Engineer: The target is the bacterial UPF0250 protein BTW08_04090: MQQPQTPKAQTPNDVDLPRPKVEFPCDYPIRVVGDAAEDFVAAVSKVIERHAPGFDPASVKLTDSRNARFQSIRVVIHATGEAQLDALFQDLKATGRVHMVL

The starting binder is a nanobody: EVQLLESGGGEVQPGGSLRLSCAASGFTFDVYDSSWYRQAPGKQREWVSVIWDDGDTFYAESVKGRFTISRDNAKNTLYLQMSSLRAEDTAVYYCAKFTIDADDPSFYWGQGTLVTVKP

How does it sit?

Analyst: All structures and outcomes here are computed from modelled interfaces, not measured. The binder's D33, D53 and D54 form salt bridges among the target's strand residues R31, K61 and R74. In CDR2, W52 and F58 rest on target P29. In CDR3, F98 lies against target R31, V33, M100 and L102, and I100 against target S65, Q71 and S72.

Engineer: What about mutating the binder from D to F at position 33 and Y to F at position 108?

Analyst: Predicted affinity is about unchanged, so the start remains the parent sequence. In a shifted pose, F33 trades the salt bridge with target R31 for packing on target M100 and L102, and F108 reaches target A9. The new packing may offset the lost bridge.

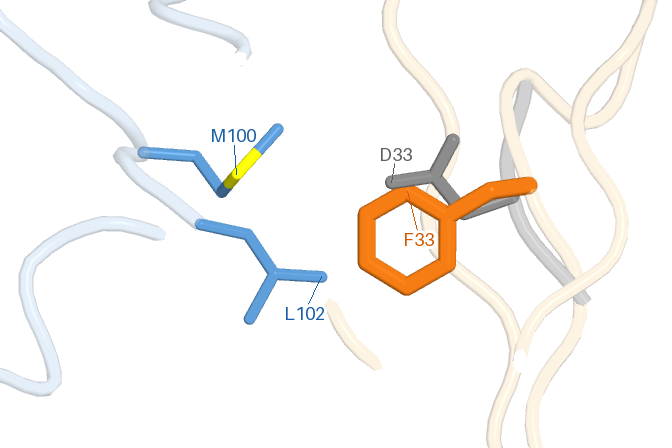
D to F at position 33, with the old side chain gray, the new orange, and target M100 and L102 blue. In every panel, a dashed line is a polar contact in that particular model; some don't hold up in repeat predictions, and the text doesn't count them.

Engineer: Y to N at position 32 and D to N at position 33?

Analyst: That design comes out behind in the prediction. The binder moves, N32 grazes target R31, and N33 replaces the salt bridge to it with a probably weaker hydrogen bond.

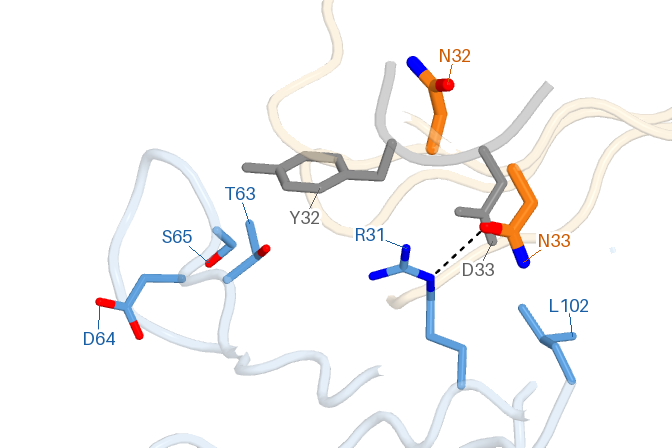
Y to N at position 32 and D to N at position 33, with target R31 and T63.

Engineer: W to L at position 52 and I to L at position 100?

Analyst: Predicted affinity increases, and this becomes the parent sequence. L52 keeps target R74 but leaves P29, while L100 moves from target Q71 and S72 to T63 and D64. The shifted pose gives framework W47 a backbone hydrogen bond with target K21. Neither mutation can be credited alone.

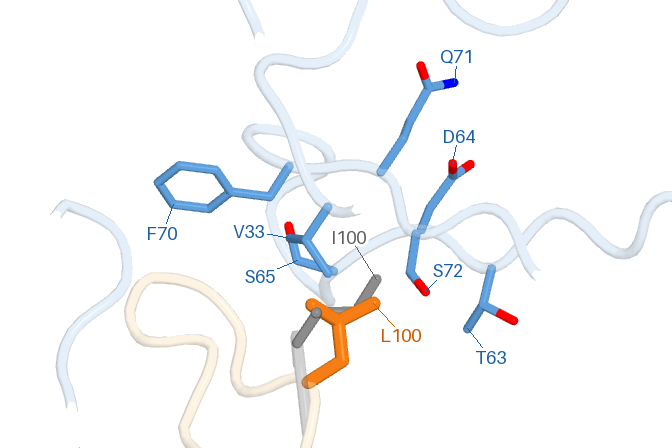
I to L at position 100, with target T63, D64 and S65.

Engineer: F to L at position 58 and S to R at position 106?

Analyst: The modelled interaction gets weaker. As the pose changes, L58 leaves target V76 for V22 and Y28, and R106 only skims the target's N-terminal stretch. Spanning target P29 and V76 may take an aromatic ring.

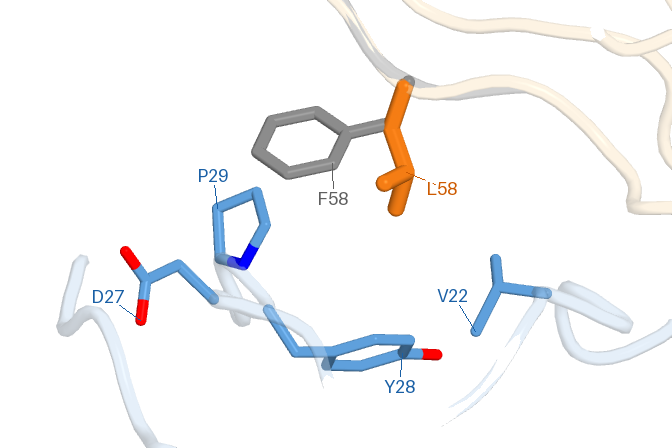
F to L at position 58, with target V22, Y28 and P29.

Engineer: Y to D at position 32 and D to K at position 33?

Analyst: It is far inferior by the score. No reliable pose emerges, though lysine would plausibly repel target R31, which the aspartate attracts.

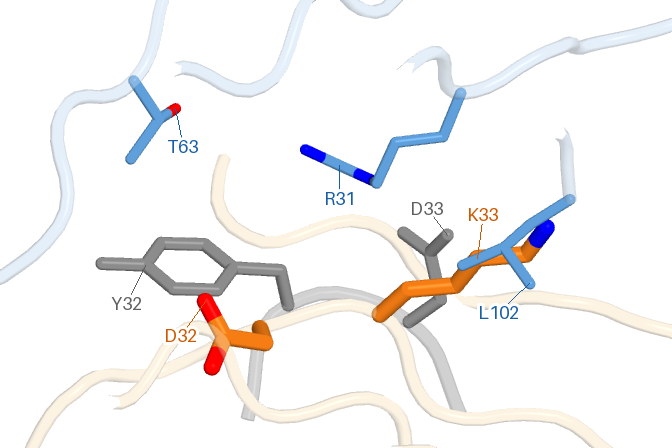
Y to D at position 32 and D to K at position 33, with target R31 and T63.

Engineer: F to D at position 98 and S to T at position 106?

Analyst: The predicted effect is strongly negative, and the binder's placement is uncertain. A small charged residue probably cannot cover the largely nonpolar patch under F98.

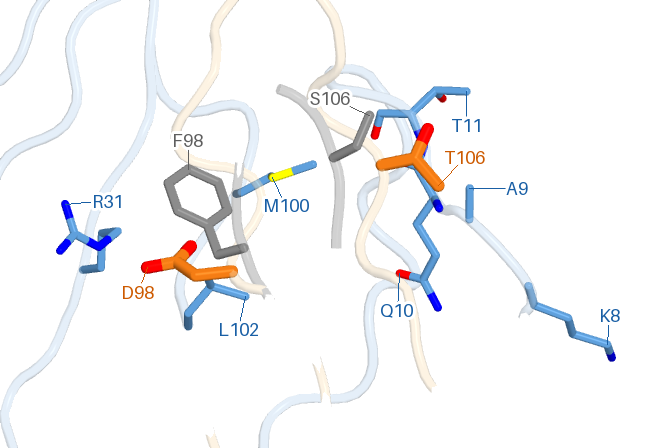
F to D at position 98 and S to T at position 106, overlaid on the parent's pose with target R31, M100 and L102.

Engineer: F to W at position 58 and D to L at position 104?

Analyst: The prediction is about level, so the parent sequence stays. The pose shifts, but W58 holds target P29 and V76 and adds D27. L104 gains packing on target T11, P12 and F70, without evident net benefit.

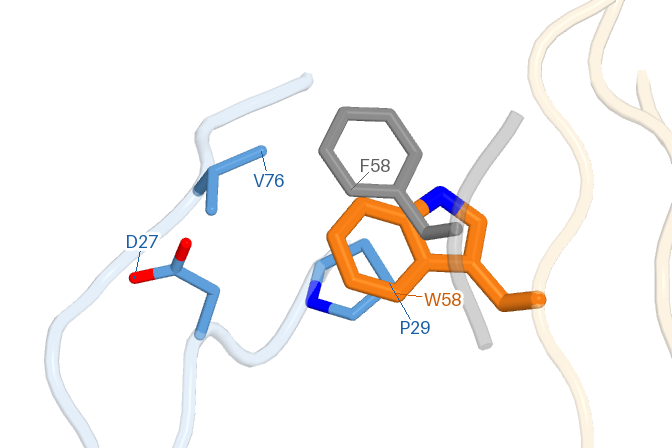
F to W at position 58, with target D27, P29 and V76.

Engineer: L to M at position 100 and F to L at position 107?

Analyst: The modelled interaction gets stronger, and both carry forward. Binder M100 keeps target T63 and S65 and adds V33, F70, Q71 and S72, perhaps because an unbranched chain fits further along the strands. L107 touches target L102 as phenylalanine does, and binder D30 and D101 engage target R66.

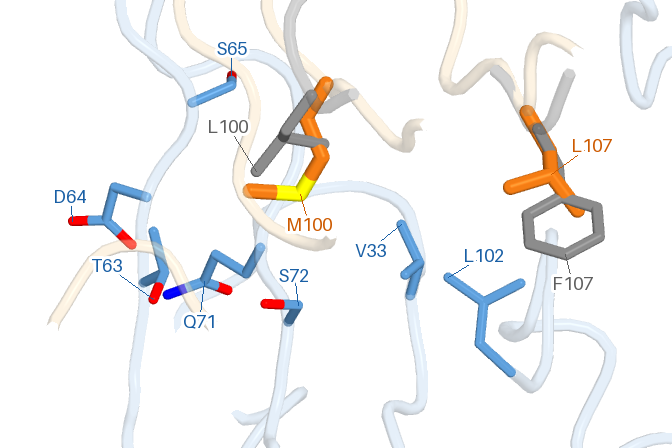
L to M at position 100 and F to L at position 107, with target V33, S72 and L102.

Engineer: F to Y at position 98 and Y to F at position 108?

Analyst: Predicted affinity decreases. Y98 hydrogen-bonds to target R31 but loses V33, while F108 slips off target A9. The added bond may not repay the lost packing.

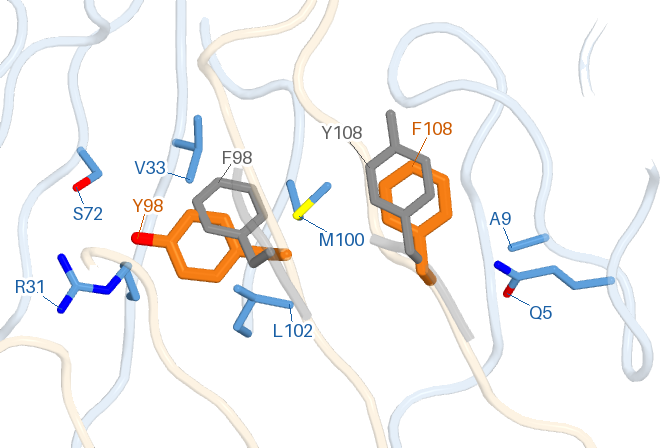
F to Y at position 98 and Y to F at position 108, with target A9, R31 and V33.

Engineer: Y to I at position 32 and L to F at position 52?

Analyst: This comes out ahead in the prediction and is the new parent sequence. I32 touches target R31 as well as T63, and F52 covers target P29 as well as R74. Flat rings generally suit proline, although either mutation could be responsible. Binder D56 also gains a salt bridge to target R74.

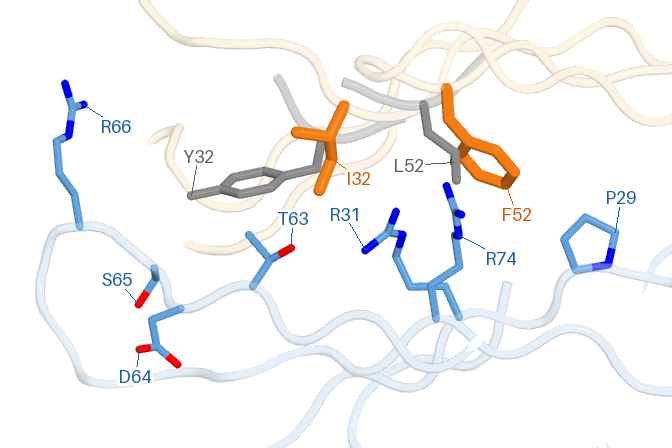
Y to I at position 32 and L to F at position 52, with target P29, R31, T63 and R74.

Engineer: D to M at position 33 and S to N at position 106?

Analyst: Predicted affinity decreases sharply. The binder repositions, with M33 on target L17 and L102 and N106 lacking a stable partner. Both the salt bridge and binder I32's packing on target R31 disappear, which likely contributes.

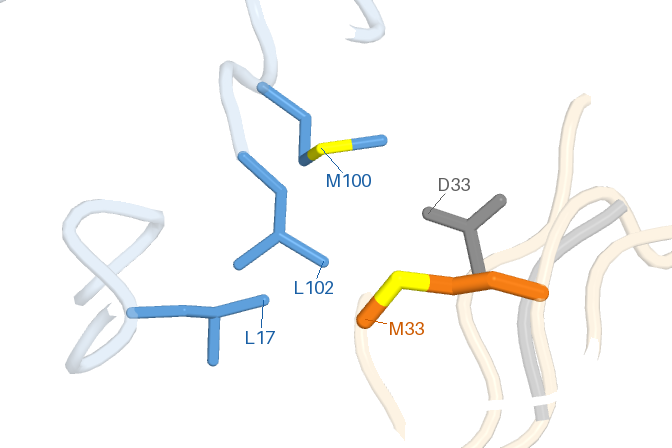
D to M at position 33, with target L17, M100 and L102.

Engineer: F to E at position 98 and D to L at position 103?

Analyst: That falls far behind in the prediction. E98 forms a salt bridge with target R31 but abandons V33, and position 103's backbone bond moves from target N67 to R69. Burying a charge beside target M100 and L102 is probably costly.

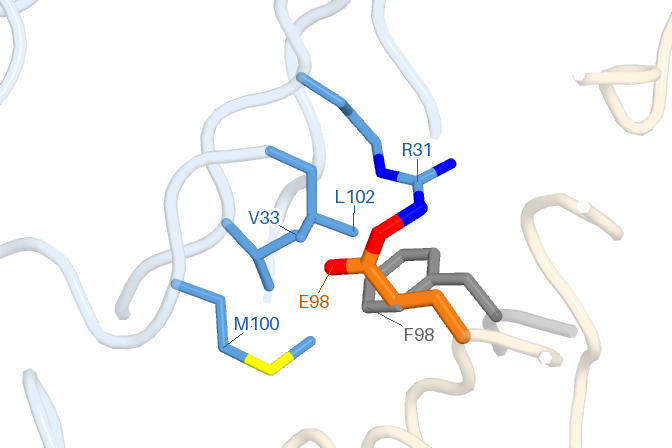
F to E at position 98, with target R31, V33, M100 and L102.

Engineer: F to H at position 29 and F to W at position 52?

Analyst: The modelled interaction gets much weaker. W52 still covers target P29 and R74, and H29 merely brushes target R66. Binder D101 loses its hold on that arginine, but the contacts hardly explain so large a drop.

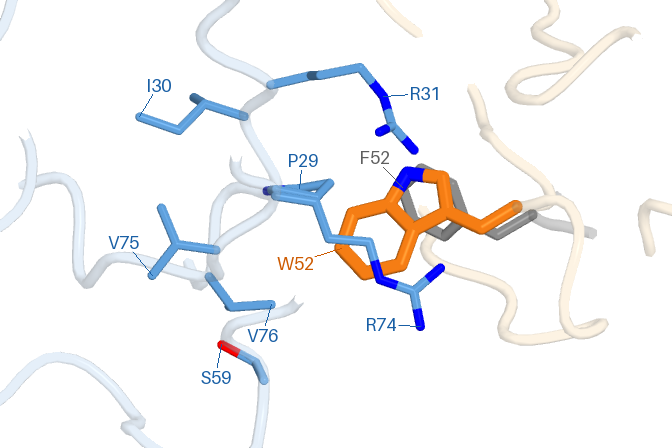
F to W at position 52, with target P29 and R74.

Engineer: F to I at position 98 and L to I at position 107?

Analyst: The predicted effect is negative. In an altered pose, I98 retains target M100 and L102 but seems too short for R31 and V33. I107 gives up a backbone bond with target Q10 and settles on target L17.

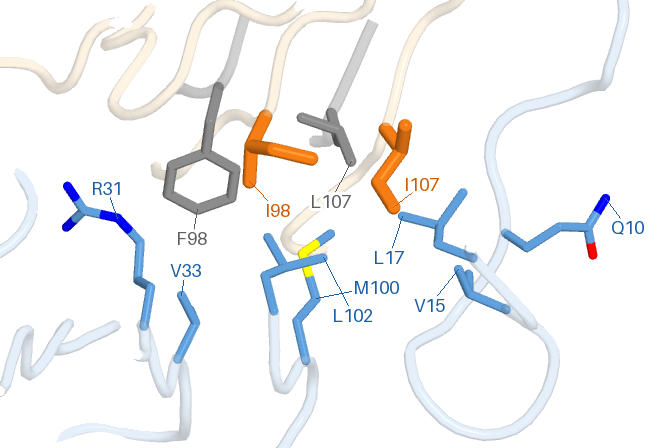
F to I at position 98 and L to I at position 107, with target Q10, L17, R31 and V33.

Engineer: D to L at position 33 and Y to L at position 108?

Analyst: By the score, it is greatly inferior. The binder shifts, L33 exchanges the salt bridge to target R31 for glancing contacts, and L108 loses target A9. Apparently too little packing replaces them.

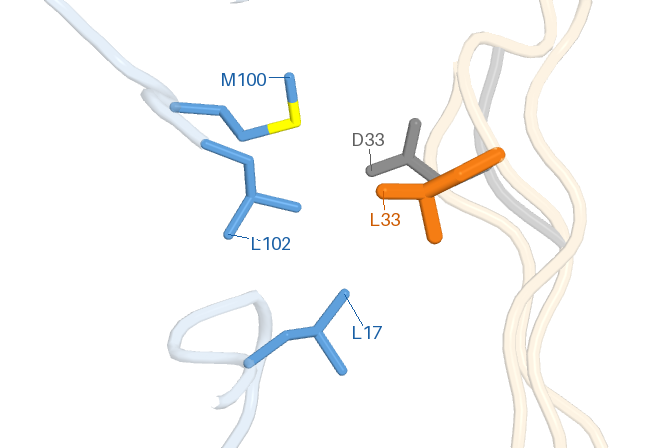
D to L at position 33, with target L17, M100 and L102.

Engineer: M to Y at position 100 and L to W at position 107?

Analyst: The design comes out behind in the prediction. Y100 hydrogen-bonds to target T63 and S72 but leaves V33 and Q71, while W107 swaps the backbone bond with target Q10 for contact with target L102. The bulkier pair may fit less well.

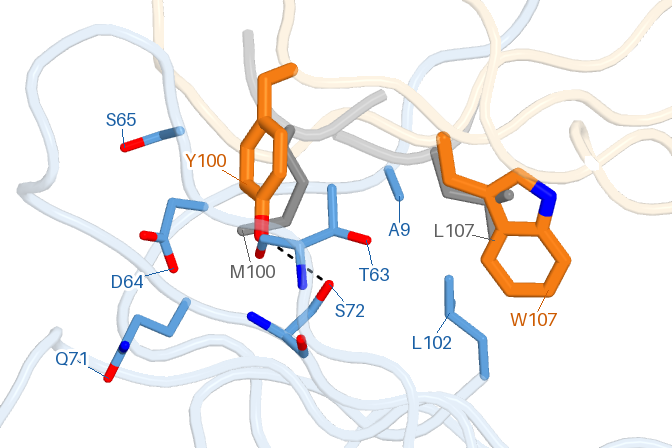
M to Y at position 100 and L to W at position 107, with target T63, S72 and L102.

Engineer: F to Y at position 52 and D to G at position 101?

Analyst: The predicted effect is roughly neutral, and neither is kept. Y52 preserves contact with target P29 and R74, and G101 bonds to target R66 through its backbone, which may make the aspartate dispensable.

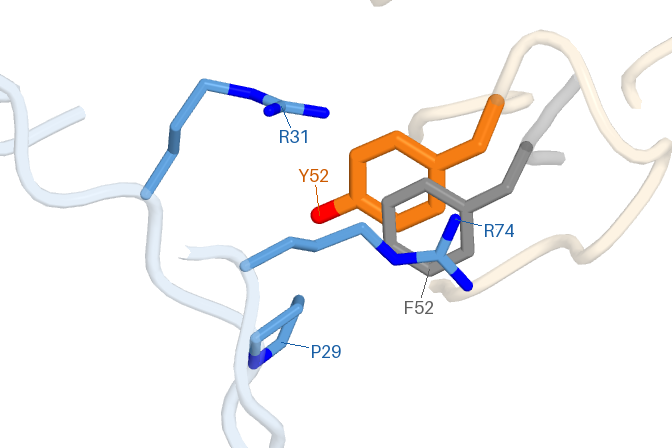
F to Y at position 52, with target P29, R31 and R74.

Engineer: F to L at position 98 and P to W at position 105?

Analyst: There is a large decrease in predicted affinity. L98 loses target V33 and L102, and W105 leaves target P12 and F70 for H99 and M100. Removing proline might also loosen CDR3.

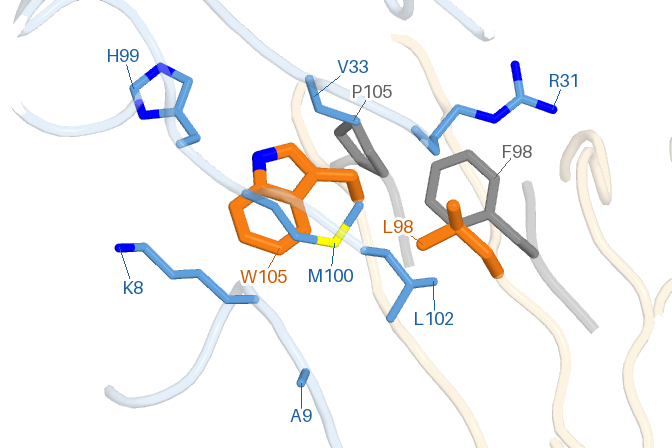
F to L at position 98 and P to W at position 105, with target V33, H99, M100 and L102.

Engineer: D to Y at position 54 and F to M at position 58?

Analyst: The modelled interaction weakens greatly. Y54 forfeits the salt bridges to target K61 and R74, and M58 keeps target P29 but not V76. Either loss could matter.

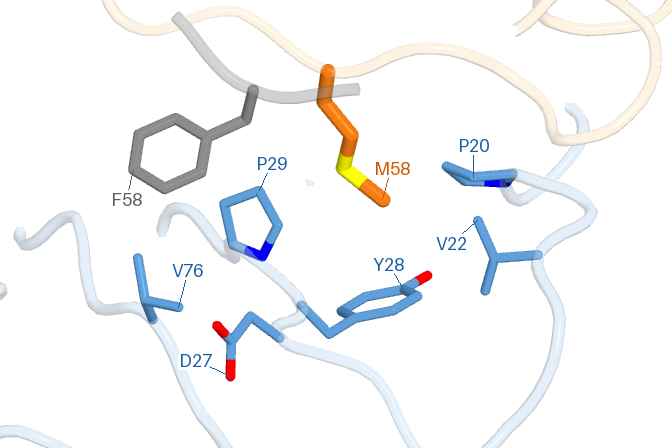
F to M at position 58, with target P29 and V76.

Engineer: Which design is best overall?

Analyst: This one, far ahead of the start in the prediction: EVQLLESGGGEVQPGGSLRLSCAASGFTFDVIDSSWYRQAPGKQREWVSVIFDDGDTFYAESVKGRFTISRDNAKNTLYLQMSSLRAEDTAVYYCAKFTMDADDPSLYWGQGTLVTVKP

It carries Y to I at position 32, W to F at position 52, I to M at position 100 and F to L at position 107, and its interface is modelled with confidence.

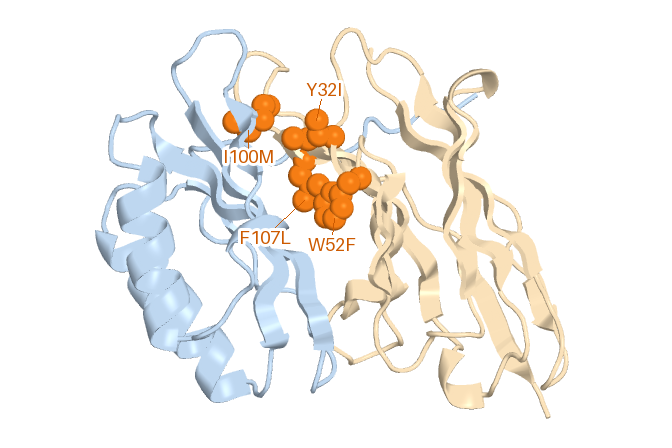
The whole complex, with the target pale blue, the binder pale orange and side chains that differ from the start as orange spheres.

Engineer: What does this target want from a binder?

Analyst: The mutations come in pairs, so individual preferences are inferred. The predictions favor nonpolar packing across the target's strands: phenylalanine at binder position 98 over target R31, V33, M100 and L102, flexible methionine at 100, phenylalanine or tyrosine at 52, and an aromatic ring at 58, alongside I32 and L107. They also favor acids facing the target's basic residues, with binder D33 at target R31 and binder D54 at target K61 and R74.

They disfavor charged, smaller or hydroxyl-bearing replacements for F98, nonaromatic residues at 58, and added bulk at 100 and 107 together. Replacing D33 is risky too, since only the design with phenylalanine there holds level in the prediction.